The target was a thiol-disulfide oxidoreductase from Plakobranchidae.

Target sequence: MFSADYNSEKRKPNRTTRVLYDGECKMCKVEIAGLKWLAQGKPNVEFVDITSVEYEPALYSGVTYEQAMKEMHVVGPQGQIYRQGDAIRQMYRVSGLGWLASATELPGIKDICDRMYVRFAHYRLRKAFARCDSESDRCSIKLHQLREKMKDTT

Starting minibinder sequence: MKKKKKKKEAKELSKDMFLFLRKVLEEAKKRGASSKQVAFVLRIFAIMEKVMKIDLAEEEEEEQ

All structures and binding outcomes here were predicted computationally, and none was measured.

Round 1 gave the binder tryptophan in place of Leu13, aspartate in place of Glu27 and asparagine in place of Asp55. Leu13 had no steady partner, Glu27 touched target Ala103, and Asp55 lay against target Tyr123 while salt-bridging Arg119 and Arg126. When these mutations were introduced, predicted binding was greatly weakened. No reliable complex emerged, though losing an acid between two arginines may have contributed.

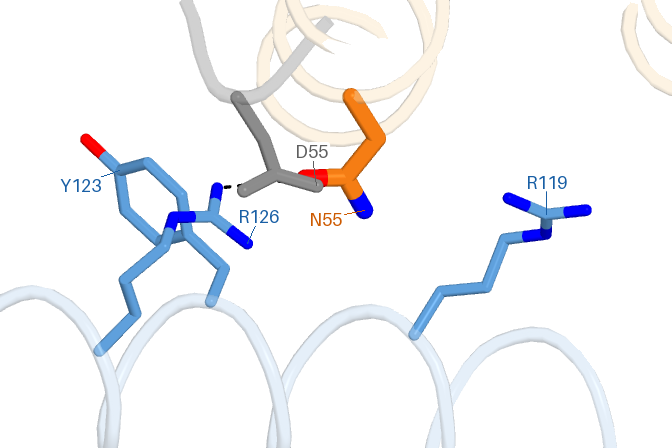
Asparagine (orange) in place of Asp55 (gray), with target Arg119, Tyr123 and Arg126 (blue). Dashes in these pictures mark polar contacts in a single prediction; the text goes by what most predictions agree on, which may be fewer bonds.

Round 2 put lysine in place of Leu19, tyrosine in place of Ala28 and tryptophan in place of Met52. The originals touched target Ile112, Trp99 and Arg119, respectively. With these introduced, predicted affinity fell sharply. The binder could not be placed confidently, so crowding by the new rings was only a possible cause.

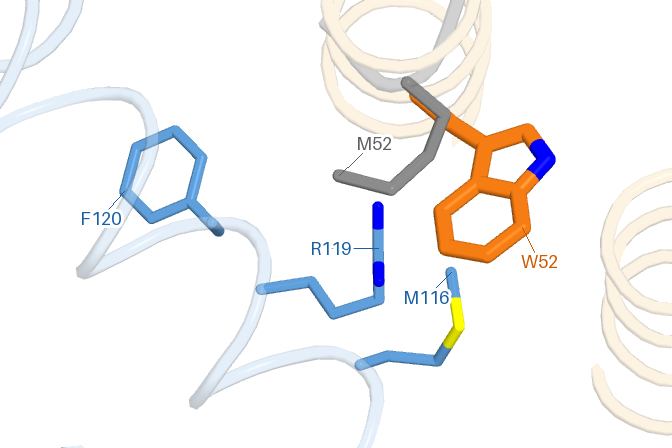
Tryptophan in place of Met52, with target Met116, Arg119 and Phe120.

Round 3 tried isoleucine in place of Gln37, leucine in place of Phe40 and valine in place of Glu58. Gln37 hydrogen-bonded to target Trp99 and the Gly96 backbone, Phe40 nestled among target Glu31, Gly34, Leu35, Leu38, Tyr92 and Leu97, and Glu58 paired with target Arg126. Against the baseline, the variant likely lost heavily on binding. It yielded no dependable structure, perhaps because polar anchors and a broad aromatic contact went together.

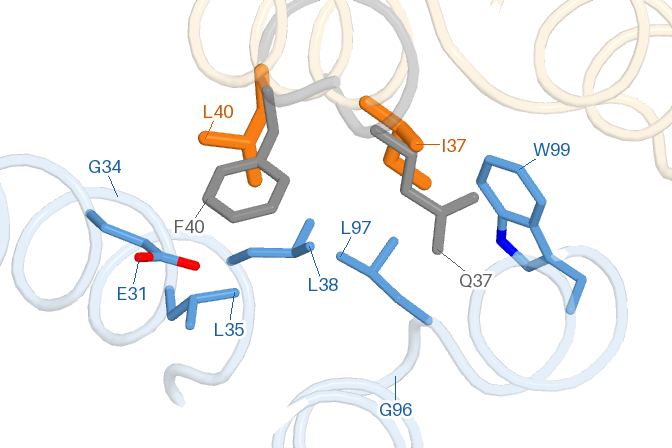
Leucine in place of Phe40 and isoleucine in place of Gln37, with target Leu38, Leu97 and Trp99.

Round 4 put tyrosine in place of Phe20, asparagine in place of Asp55 and alanine in place of Glu62. Phe20 touched target Thr104, Ile109, Cys113 and Met116, and both acids paired with target Arg126. The modelled interaction suffered. Tyr20 kept only target Ile109 and Met116, Asn55 merely hydrogen-bonded to target Arg126, and Ala62 had no steady partner, suggesting poorer packing and charge pairing.

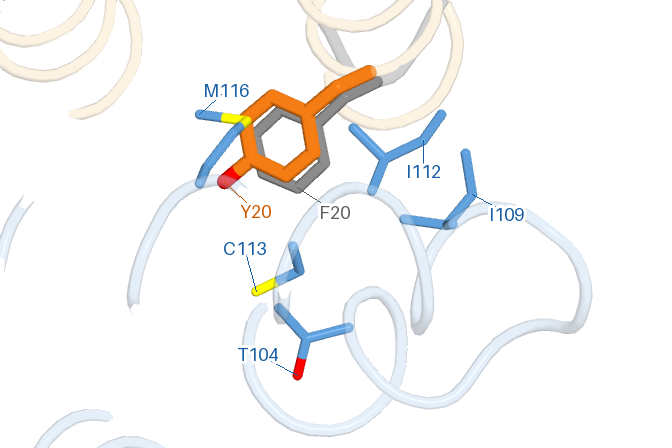
Tyrosine in place of Phe20, with target Thr104, Ile109, Cys113 and Met116.

Round 5 tried alanine in place of Lys23, methionine in place of Glu27 and glutamate in place of Gln37. On the target, the first had touched Ile109, the second Ala103, and the third Gly96, Leu97 and Trp99. When these entered the baseline, predicted binding improved, and all three were carried forward. Ala23 still met target Ile109, and Glu37 kept the hydrogen bond to target Trp99. Binder Met27 spread across target Trp99, Ser102 and Ala103, where a flexible nonpolar chain plausibly fitted better than an acid.

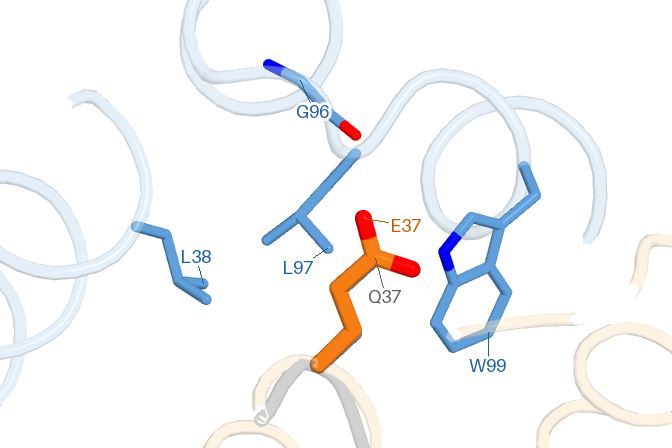
Glutamate in place of Gln37, with target Gly96, Leu97 and Trp99.

Round 6 put tryptophan in place of both Ile44 and Met48, and tyrosine in place of Asp55. Ile44 touched target Glu31, Met48 touched target Met116 and Phe120, and Asp55 bridged target Arg119 and Arg126. With these introduced, computed affinity fell steeply. Both tryptophans reached target Met27, but Tyr55 made no salt bridges and binder Phe40 lost target Glu31 and Tyr92. The added bulk may have disturbed neighbouring packing.

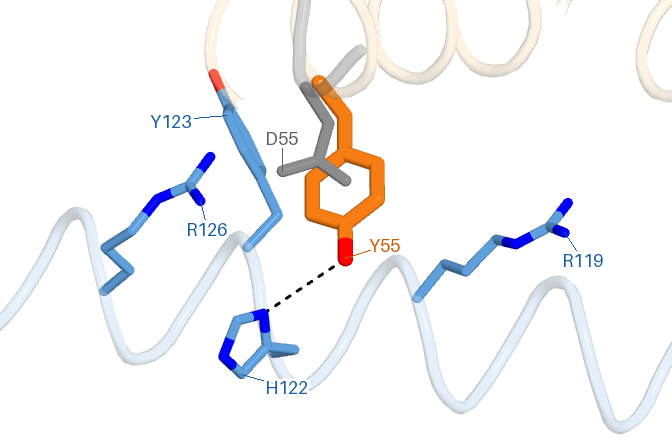
Tyrosine in place of Asp55, with target Arg119, Tyr123 and Arg126.

Round 7 tested threonine in place of Ala28, lysine in place of Arg31 and valine in place of Phe40. The first two had rested on target Trp99, and Phe40 on the patch around target Leu38. The variant likely lost to the baseline by a wide margin. Lys31 stayed on target Trp99, but Thr28 only grazed it and binder Val24 lost it. Val40 reached just target Gly34, Trp37 and Leu38, so both hydrophobic patches probably loosened.

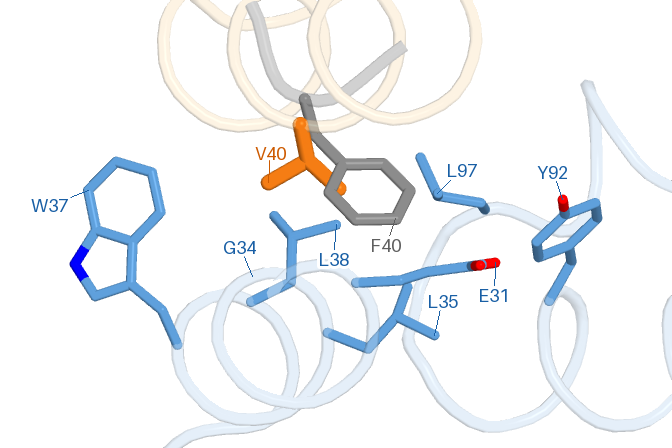
Valine in place of Phe40, with target Gly34, Trp37, Leu38 and Tyr92.

Round 8 put leucine in place of Ala28, valine in place of Leu56 and glutamine in place of Glu59. Ala28 sat against target Trp99, while Leu56 brushed target Arg119 and Glu59 salt-bridged it. The predicted interaction suffered badly. No trustworthy arrangement was found; possibly the space beside target Trp99 was too tight for leucine.

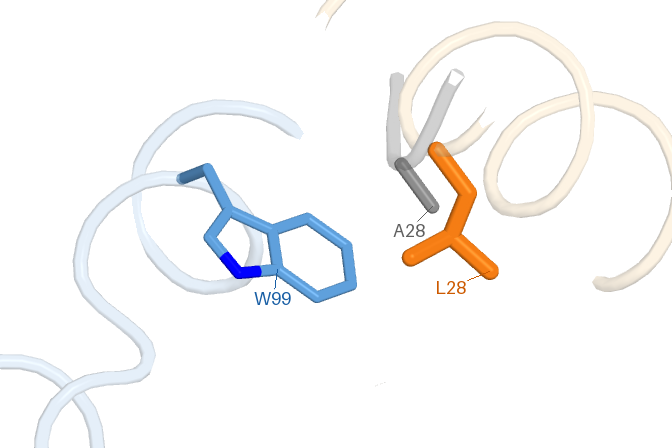
Leucine in place of Ala28, with target Trp99.

Round 9 tried tyrosine in place of Ala28, lysine in place of Arg31 and aspartate in place of Glu59, again altering contacts with target Trp99 and Arg119. When these were introduced, computed binding was severely weakened. There was no reliable structure to inspect, but as the other two mutations conserved charge, bulk at binder position 28 was the likelier cause.

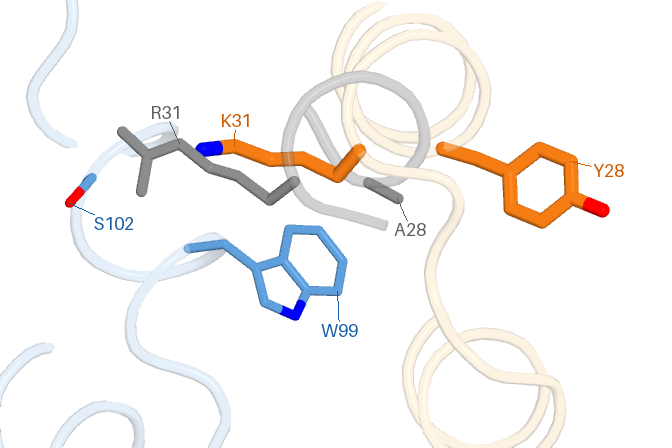
Lysine in place of Arg31 and tyrosine in place of Ala28, with target Trp99 and Ser102.

Round 10 put phenylalanine in place of Ile44, alanine in place of Ile54 and glutamate in place of Asp55. Ile44 touched target Glu31, while Ile54 and the arginine-bridging Asp55 touched target Tyr123. With these introduced, predicted affinity fell. The packing partners remained, but Glu55 paired only with target Arg126. A longer acid or thinner cover over target Tyr123 may have been responsible.

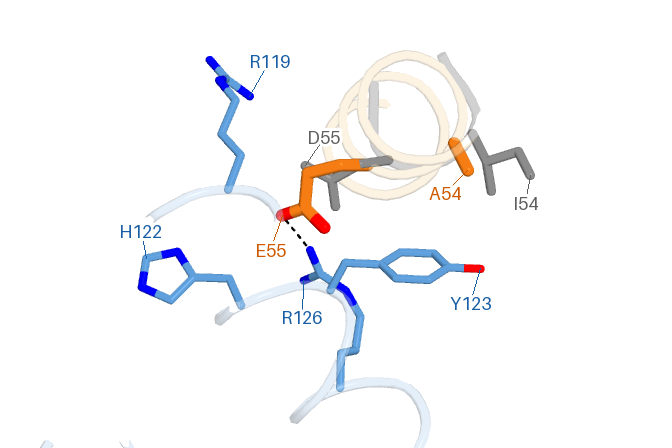
Glutamate in place of Asp55 and alanine in place of Ile54, with target Arg119, Tyr123 and Arg126.

Round 11 tested valine in place of Ala28, glutamate in place of Arg31 and asparagine in place of Asp55. The first two had touched target Trp99, and the third target Arg119, Tyr123 and Arg126. Against the baseline, this likely lost heavily on binding. Both Trp99 contacts survived, but Asn55 only hydrogen-bonded to target Arg126, and binder Met48 lost target Phe120. The missing charge was again a plausible contributor.

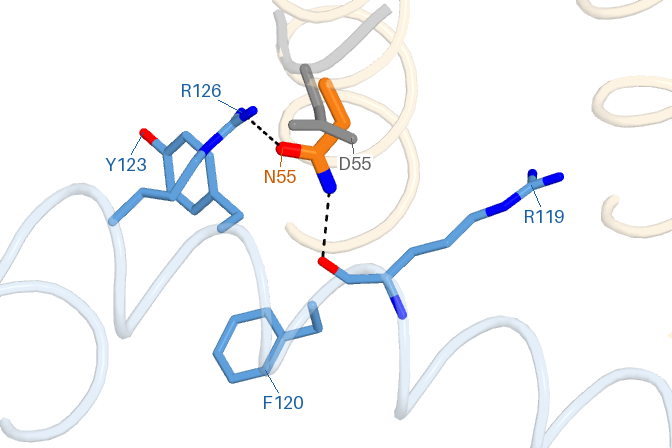
Asparagine in place of Asp55, with target Arg119, Phe120, Tyr123 and Arg126.

Round 12 put leucine in place of Phe20, glutamate in place of Lys36 and methionine in place of Arg43. Phe20 touched target Cys113 and Met116, Lys36 target Trp37, and Arg43 target Val30. The modelled interaction was essentially unaffected, and the baseline stayed. Each replacement kept the same partners, suggesting that these contacts depended more on nonpolar carbon than on a ring or charge.

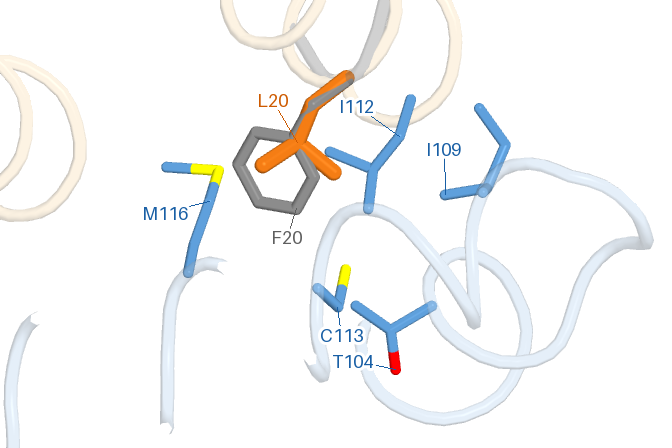
Leucine in place of Phe20, with target Cys113 and Met116.

Round 13 tried serine in place of Ala33, phenylalanine in place of Ile47 and glycine in place of Asp55. Ala33, in the binder's loop, touched target Trp99, Ile47 touched target Met27 and Val30, and Asp55 held the target arginines. When these were introduced, predicted binding was greatly weakened. Ser33 only skimmed target Trp99, Phe47 traded target Val30 for Phe120, and Gly55 had no lasting contact. Besides removing salt bridges, glycine may have destabilized the second helix.

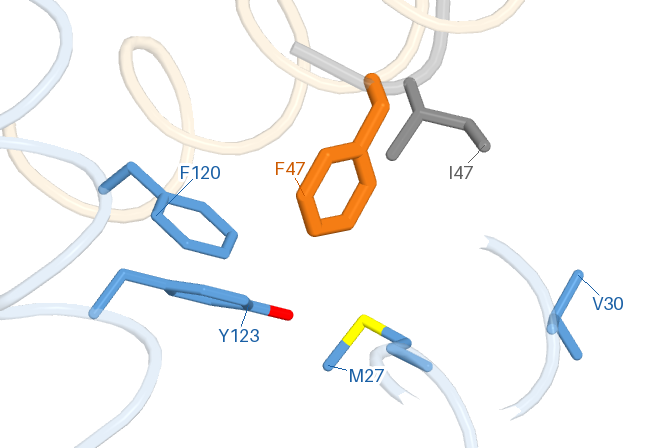
Phenylalanine in place of Ile47, with target Met27, Val30 and Phe120.

Round 14 put phenylalanine in place of Ile44, asparagine in place of Val51 and methionine in place of Glu59. Ile44 touched target Glu31, Val51 touched target Met27, Phe120 and Tyr123, and Glu59 paired with target Arg119. With these introduced, predicted affinity rose, and the variant became the baseline. Phe44 added target Met27, Met59 lay along target Arg126, and binder Asp16 gained a salt bridge to target Arg119. These gains perhaps outweighed the faint contacts of Asn51 and reduced packing by binder Phe40. Phe44 had also appeared in the losing round 10, so it could not take sole credit.

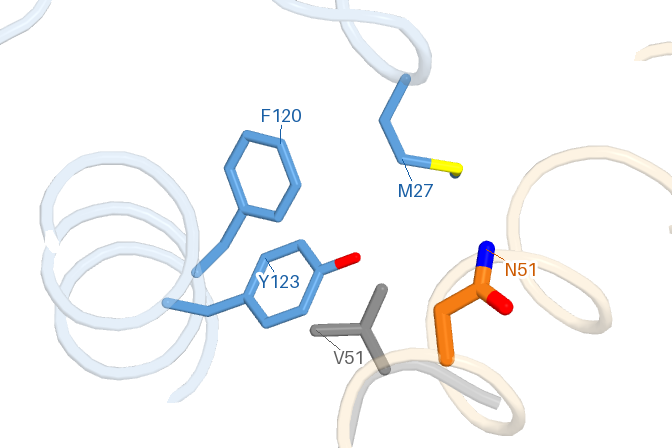
Asparagine in place of Val51, with target Met27, Phe120 and Tyr123.

Round 15 tested isoleucine in place of Ala33, aspartate in place of Glu37 and phenylalanine in place of Met48. Ala33 touched target Trp99, Glu37 hydrogen-bonded to it, and Met48 touched target Met27 and Phe120. Against the baseline, the variant likely lost on binding. Ile33 and Phe48 kept those partners, but Asp37 lost the hydrogen bond, probably being too short.

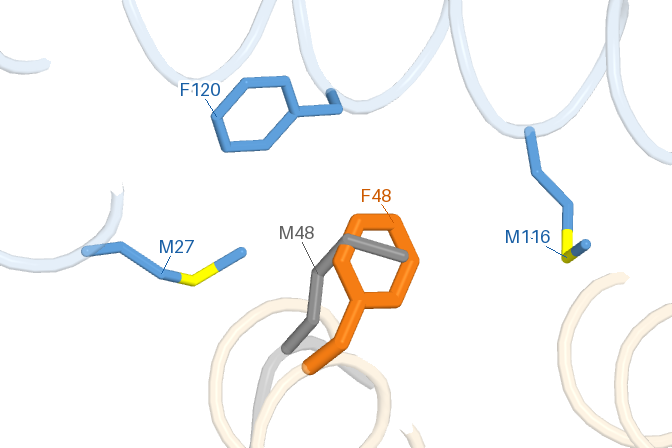
Phenylalanine in place of Met48, with target Met27, Met116 and Phe120.

Round 16 put methionine in place of Leu13, valine in place of Leu19 and aspartate in place of Glu58, whose target partners had been Arg119, Ile112 and Lys127, respectively. The predicted interaction was about the same, and the mutations were not kept. Val19 retained its contact, Met13 made only a glancing one, and Asp58 lost the salt bridge, suggesting some slack at these positions.

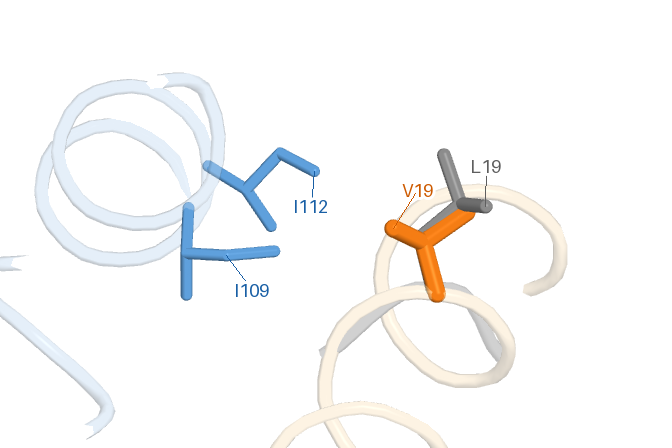
Valine in place of Leu19, with target Ile109 and Ile112.

Round 17 tried tyrosine in place of binder Met27, phenylalanine in place of Lys36 and aspartate in place of Met52. On the target, the first had covered Trp99, Ser102, Ala103 and Leu106, the second Trp37 and Leu38, and the third Arg119, Phe120 and Tyr123. When these were introduced, predicted binding was drastically weakened. No credible complex remained to explain this, though rigid rings or a charge against aromatic surface may have fitted poorly.

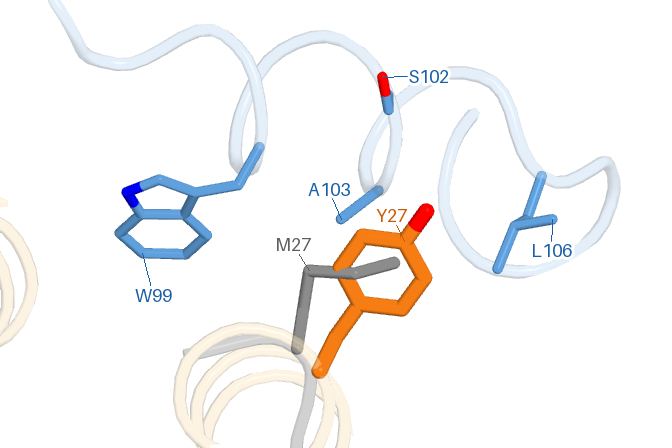
Tyrosine in place of binder Met27, with target Trp99, Ser102, Ala103 and Leu106.

The best design came from round 14 and was predicted to bind far better than the start. It carried Ala23, Met27, Glu37, Phe44, Asn51 and Met59.

Final sequence: MKKKKKKKEAKELSKDMFLFLRAVLEMAKKRGASSKEVAFVLRFFAIMEKNMKIDLAEMEEEEQ

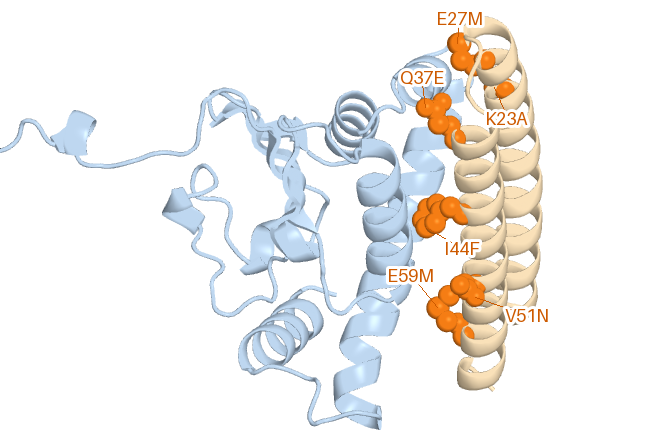
The final complex, with the target pale blue, the binder pale orange and side chains that differ from the start as orange spheres.

Because mutations always came in groups, the preferences at single positions remained inferences. Around target Trp99, the predictions favored a flexible methionine at binder position 27, small alanines at 28 and 33, and a hydrogen-bonding side chain as long as glutamate at 37. Along the target helix bearing Met27, Glu31 and Leu38, they favored phenylalanines at binder positions 40 and 44, with methionines at 48 and 52 covering target Phe120. Binder position 20 accepted phenylalanine or leucine against target Met116. Acids at binder positions 16 and 55 complemented the target's Arg115, Arg119 and Arg126.

The predictions argued most consistently against enlarging binder Ala28 or replacing Asp55, even with glutamate. Shrinking binder Phe40, putting a ring at 48, or putting bulk or negative charge at 52 likewise appeared only in designs expected to bind more weakly.